# Substitutions in a minibinder against AsnC

The target was the regulatory protein AsnC from Actinomycetes, or possibly one domain of it. Its site comprised a helical face from Asn113 to Asp125, a strand from Glu130 to Ile136, and loop residues Arg74, Val129 and Leu138.

Target sequence: MTIDALDGRLLELFTAEPRIGVLEASRRLGVARGTVQARLDRLTRQGVIRGFGPEIDPAALGYGVTAFVTLQLRQAGGHDPVADRLAAVPEVIEAHTITGGGDMLCRVVARSNQDLQRVIDEIVDVGGVERASSVISLANQIPARTLPLVKAASNQP

Starting binder sequence: GPAFVVEDVPSQLLHIVVFPEYGVLAMITADGKLIIVAKDKDGKQRTQTYDTSRDEIPDDELLALADELLAQ

Folding the sequences together gives this model.
Amino acid sequence: MTIDALDGRLLELFTAEPRIGVLEASRRLGVARGTVQARLDRLTRQGVIRGFGPEIDPAALGYGVTAFVTLQLRQAGGHDPVADRLAAVPEVIEAHTITGGGDMLCRVVARSNQDLQRVIDEIVDVGGVERASSVISLANQIPARTLPLVKAASNQP
Amino acid sequence: GPAFVVEDVPSQLLHIVVFPEYGVLAMITADGKLIIVAKDKDGKQRTQTYDTSRDEIPDDELLALADELLAQ
Repeated sequence: MTIDALDGRLLELFTAEPRIGVLEASRRLGVARGTVQARLDRLTRQGVIRGFGPEIDPAALGYGVTAFVTLQLRQAGGHDPVADRLAAVPEVIEAHTITGGGDMLCRVVARSNQDLQRVIDEIVDVGGVERASSVISLANQIPARTLPLVKAASNQP
Repeated sequence: GPAFVVEDVPSQLLHIVVFPEYGVLAMITADGKLIIVAKDKDGKQRTQTYDTSRDEIPDDELLALADELLAQ
């Protein structure tokens, strides 16, 4: 999927000012209002824009600890049923089936180190987990972001 | 409920490793402690703290320490 320079400028603008209106965006971008709306609709339909929801900071909600949990799963039953059960644990904010020495990698948040131990208990209690290994994120050096990808994808000849 | 009761999880925590089928939990801290929590066959929990210079300990060593703890 390819985005052009206007798509890139639109994505940058709506990332920086998510509540900007289509009219003001069209004036900033130098195009017709209908063009902005059509580009937004296309980018959303194509899945480039996943949504326009607020970005929520777990630390501001009191989840100040982040850990990365690698799970080794019991061989039977596959990974999908475990993932479904992990989805019921609110502190698991991201989970991936991975290659290498583990089966799944989870991004986990907690209110404290004590709370993290409780969350890990909940994770292993979903069943099918032979081993859970957690490392603590000491510093979030680069917060999750996608804007640099937009610039690279739209500036390439 | 919680599978392991840990009353004082250290603030300098680096790693937690859990082996649910063995009833073992291990924690490693930045100030050089290894905390082993092990449950016996009756579900009773025992805890021991060791000094360590390592920040990662092999699974078989962790499980051996847990077995030793339960044999006391």

The binder's first strand paired with the target strand, while its N-terminal loop lay along the helix. The binder had 72 residues, so all higher residue numbers belong to the target. Every binding verdict came from assessing the interface in a predicted structure, and neither structures nor outcomes were measured.

## 1. Candidate L25M

Leu25, on the binder's second strand, grazed target Gln117. With L25M introduced, predicted binding improved, and this became the running best. Met25 also only grazed Gln117, but binder Met27 now packed against that residue and Gln12 against target Leu138, while Val6 and Val9 lost some helix contacts. Any benefit was probably indirect.

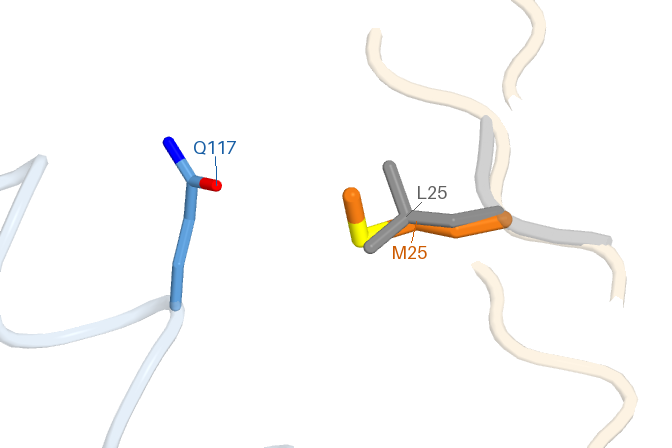
L25M beside Gln117, with the old side chain gray, the new one orange and target residues blue. Here and below, any dashes link polar atoms that lie close in one sampled model; the discussion ignores those that don't recur across predictions.

## 2. Candidate D55S

Binder loop residue Asp55 had no lasting target contact. One would expect D55S to bind about as tightly as the running best, so it was not kept. Serine made no steady contact either, suggesting that this charge mattered little.

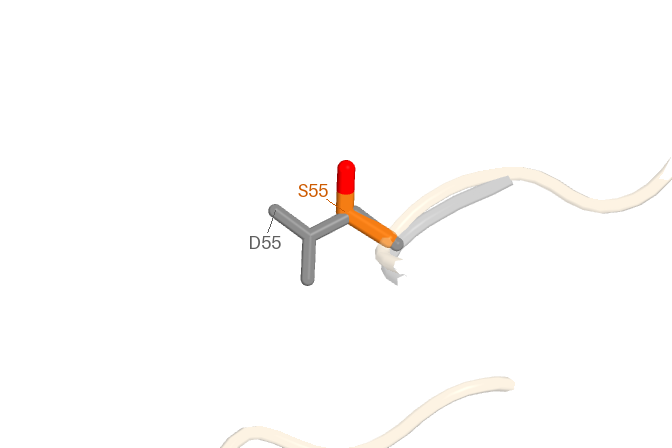
D55S, with no target residue near enough to draw.

## 3. Candidate P2K/V6T/E7R

In the binder's N-terminal loop, Pro2 brushed target Asp121, Glu7 brushed Gln114, and Val6's backbone hydrogen-bonded to Gln114 and Gln117. When all three were replaced, predicted binding declined sharply. Thr6 packed and hydrogen-bonded with Gln117 alone, and neither new positive charge formed a salt bridge. Losing the Gln114 bond seemed an insufficient explanation, since D55S had lost it harmlessly.

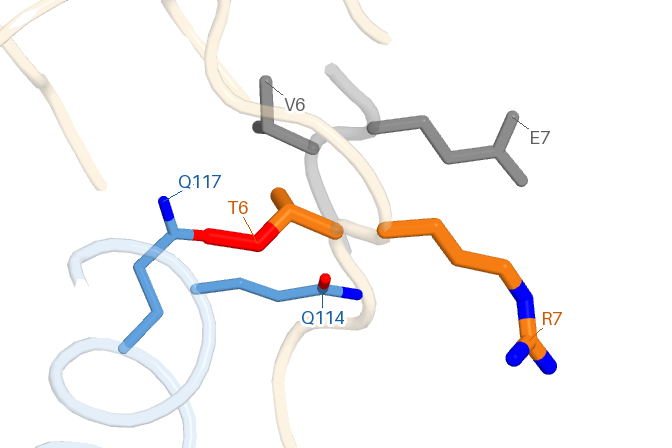
V6T and E7R near Gln114 and Gln117.

## 4. Candidate V9G

Val9, in the same loop, lightly touched target Gln114 and Gln117. The predicted verdict on V9G was detrimental. Glycine held no steady contact, and Val6 lost its bond to Gln114. Removing the side chain may have loosened the loop.

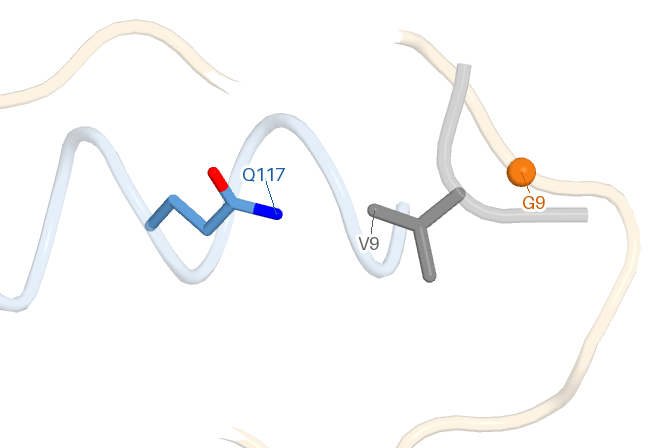
V9G near Gln117.

## 5. Candidate D8E/V9I/E21R

Binder Asp8 and Val9 skimmed the target helix. Glu21, in the loop after the first strand, formed a salt bridge with target Arg74 but sat near the like-charged Glu130. D8E/V9I/E21R left a weaker predicted binder. Glu8 lost contact, Ile9 packed against Asn113, Gln114 and Gln117, and Arg21 bridged to Glu130 instead. Trading away Arg74 may have outweighed the added packing, though no substitution was isolated.

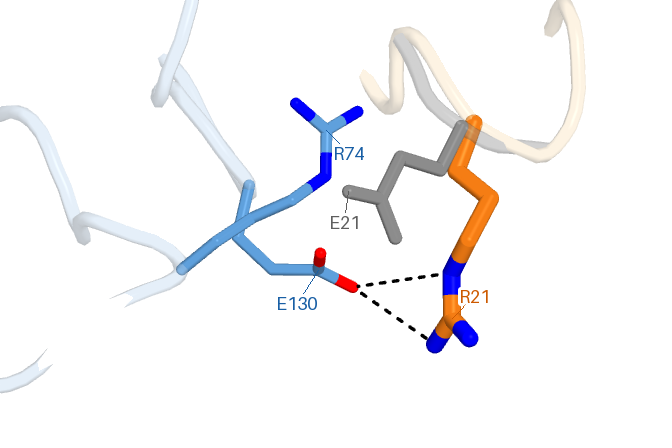
E21R with Arg74 and Glu130.

## 6. Candidate E7D

Binder Glu7 only brushed target Gln114. With E7D introduced, predicted binding stayed about the same, and the running best stood. Aspartate kept the charge and the glancing contact, so side-chain length apparently mattered little.

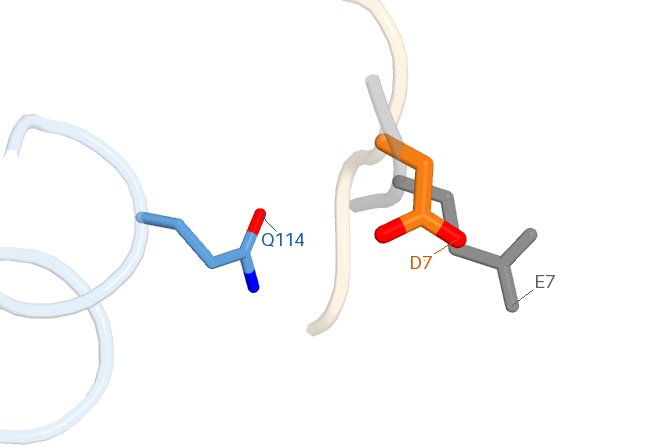
E7D near Gln114.

## 7. Candidate D59T

Asp59, on the binder's helix, packed against target Arg131 and formed a salt bridge with it. One would expect D59T to bind far more weakly than the running best. Threonine still hydrogen-bonded to Arg131, but a neutral hydroxyl probably could not replace the carboxylate's attraction. Binder Gln12 and Met27 also lost their packing.

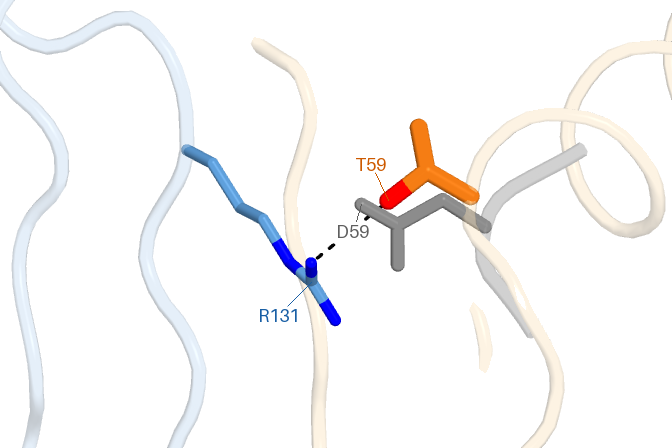
D59T with Arg131.

## 8. Candidate F4L/I16V/V18A

The backbone of binder Phe4 hydrogen-bonded to target Asp121. On the first strand, Ile16 packed against target Leu116 and Ile120, and Val18 against Val124. When F4L/I16V/V18A was introduced, predicted binding declined. Strand pairing survived, but Val16 no longer reached Leu116, Ala18 lost Val124, and Leu4 lost the Asp121 bond. Smaller side chains plausibly underfilled this hydrophobic patch, despite new packing by Met25.

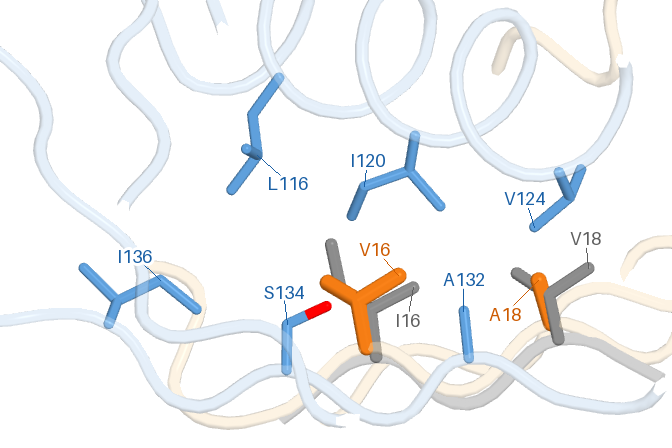
I16V and V18A with Leu116, Ile120, Val124 and the target strand.

## 9. Candidate H15R/M25L/A30K

His15, on the binder's first strand, hydrogen-bonded to target Ser133 and packed against Val135. Met25 grazed Gln117, and loop residue Ala30 had no steady contact. The predicted verdict on this variant was strongly detrimental. Arg15 kept Val135 but lost Ser133, and Lys30 stayed clear of the target. Leu25 undid the earlier favorable substitution, so the lost hydrogen bond was probably only part of the cost.

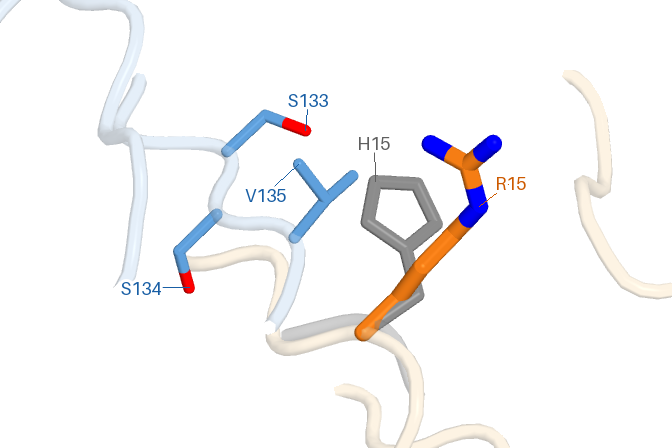
H15R with Ser133, Ser134 and Val135.

## 10. Candidate F19Y/E21A/D59E

Binder Phe19, ending the first strand, packed against target Arg131, while Glu21 and Asp59 bridged to Arg74 and Arg131 respectively. F19Y/E21A/D59E left a weaker predicted binder. Tyr19 added a hydrogen bond to Arg131, but both salt bridges vanished. Glu59 retained the charge yet made no steady contact, suggesting that aspartate's shorter reach suited this position.

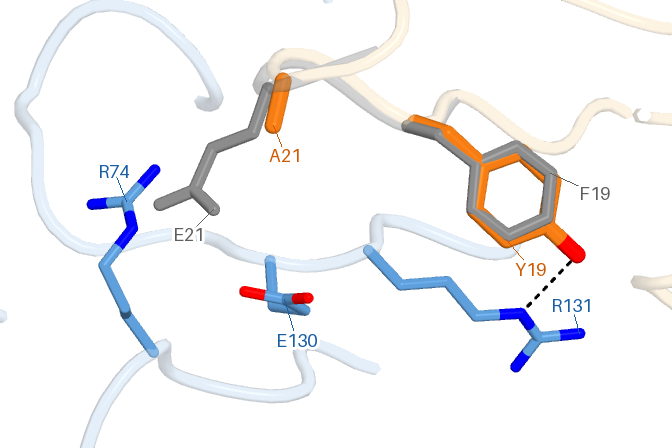
F19Y and E21A with Arg74, Glu130 and Arg131.

## 11. Candidate D8N/L14Q/E21D

Binder Asp8 brushed target Gln114, Leu14 at the start of the first strand skimmed Ser134 through Ile136, and Glu21 bridged to Arg74. With D8N/L14Q/E21D introduced, predicted binding weakened. Asn8 still brushed Gln114, Asp21 kept the bridge, and Gln14 made a backbone bond with Ile136. These contacts did not explain the decline, although Gln12 and Met27 lost their packing.

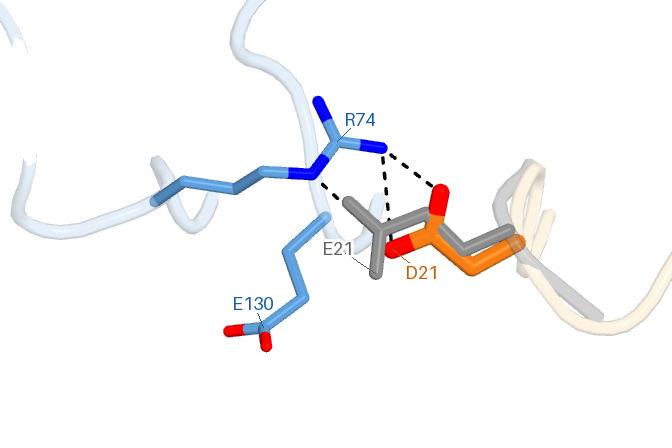
E21D with Arg74 and Glu130.

## 12. Candidate D59G

In the running best, binder Asp59 still paired with target Arg131. One would expect D59G to bind far more weakly. Glycine scarcely reached the arginine and may also have destabilized the binder's helix. Together with D59T, this pointed to the salt bridge as a major anchor.

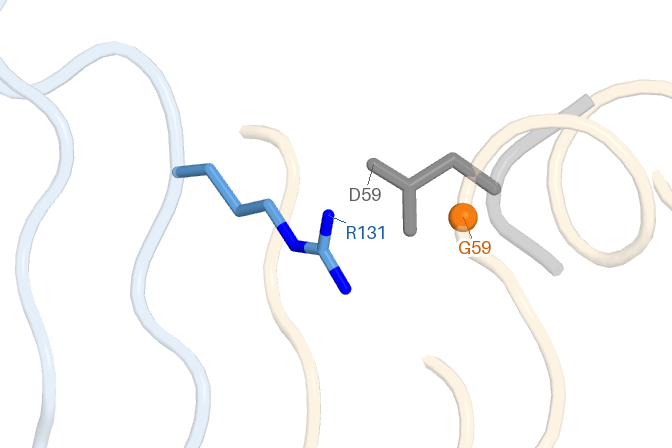
D59G with Arg131.

## 13. Candidate P2A

Pro2, near the binder's N-terminus, brushed target Asp121. When P2A was introduced, predicted binding held steady, and the substitution was not kept. Alanine lightly touched Asp121 and Asp125, so the ring seemed dispensable in this design.

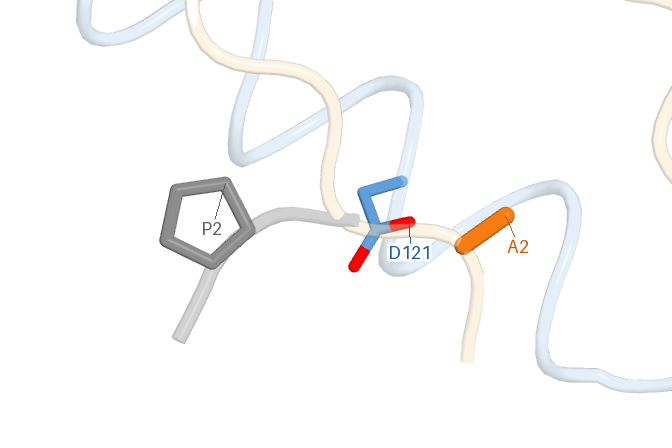
P2A near Asp121, with the old binder laid onto the new pose.

## 14. Candidate E7I/D8S/P20V

Binder Glu7 and Asp8 brushed target Gln114, and Pro20, just past the first strand, packed against Val124. The predicted verdict on E7I/D8S/P20V was beneficial, and it became the running best.

Val20 packed against Val124, Val129 and Glu130 and formed a backbone hydrogen bond with Glu130. Proline lacks a backbone NH, so replacing it plausibly let the strand pairing extend. Ile7's backbone bonded to Gln117, while Ser8 still only brushed Gln114. Binder Pro2 and Val6 also gained packing on the helix. No substitution could be credited individually.

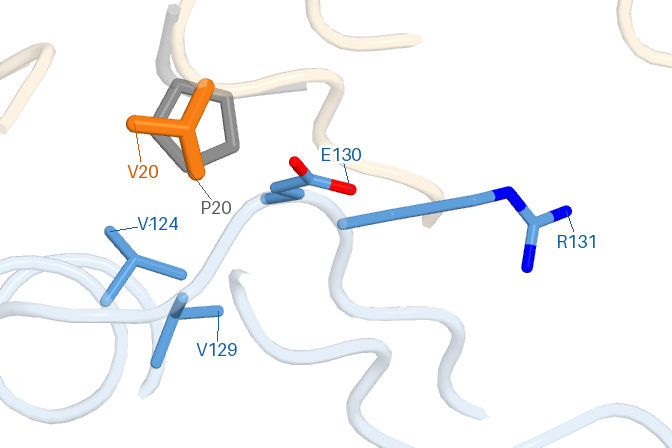
P20V with Val124, Val129, Glu130 and Arg131.

## 15. Candidate F4Y/V6D/L14M

Binder Phe4 made a backbone bond to target Asp121, Val6 packed against Gln114 and Gln117, and Leu14 paired with Ile136. F4Y/V6D/L14M left a much weaker predicted binder. Met14 added packing against Leu138, but Asp6 lost contact and both Tyr4 and Ile7 lost their backbone bonds. A charge replacing Val6 may have lifted the loop from the helix.

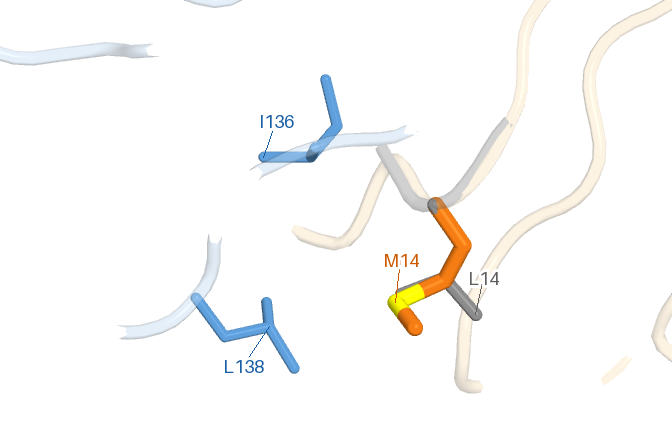
L14M with Ile136 and Leu138.

## 16. Candidate H15A/V17I/E21R

Binder His15 hydrogen-bonded to target Ser133, its strand neighbor Val17 packed against Arg131 and Ser133, and Glu21 bridged to Arg74. With H15A/V17I/E21R introduced, predicted binding weakened sharply. The modelled pose was too uncertain to read contacts from. Removing His15's hydrogen-bonding side chain and reversing the charge facing Arg74 were plausible causes.

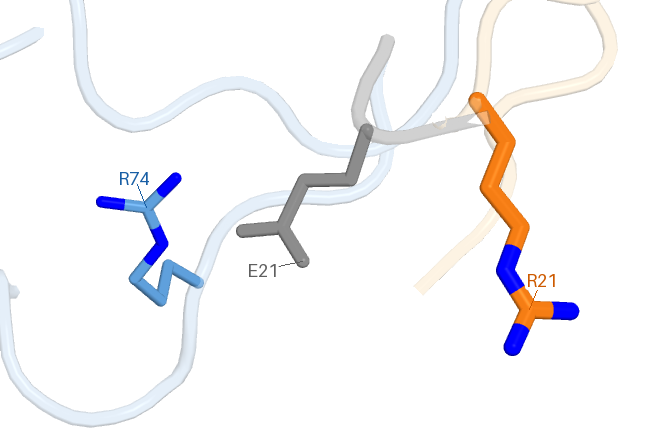
E21R near Arg74, with the variant laid onto the earlier design's pose.

## What the target favored

The overall best was candidate 14, carrying E7I/D8S/P20V/L25M. It had a confidently modelled interface and was predicted to bind far better than the starting design.

Final binder sequence: GPAFVVISVPSQLLHIVVFVEYGVMAMITADGKLIIVAKDKDGKQRTQTYDTSRDEIPDDELLALADELLAQ

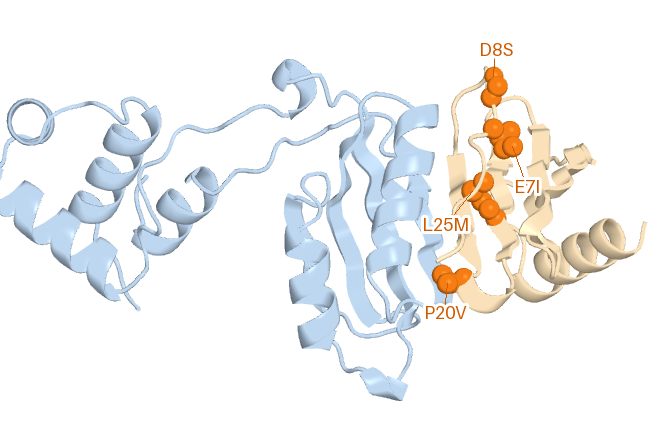
The final complex, with the target pale blue, the binder pale orange and side chains differing from the start as orange spheres.

The predictions favored a binder strand paired with the target from Ile136 to Glu130, through the backbones of binder residues 14, 16, 18 and 20. Branched hydrophobic side chains at 16, 18 and 20 suited the patch formed by target Leu116, Ile120, Val124 and Val129. On the strand's other face, His15 bonded to Ser133, while Val17 and Phe19 packed against Arg131.

They also favored acidic partners for the target's arginines: Asp59 for Arg131, the best-isolated result, and more tentatively Glu21 for Arg74. Methionine was preferred to leucine at binder position 25, and valine to glycine at 9.

The clearest thing to avoid was replacing Asp59. Shrinking residues 16 and 18, replacing His15, reversing the charge at 21 and making residue 6 polar also accompanied weaker predicted binding, though only in combination with other substitutions.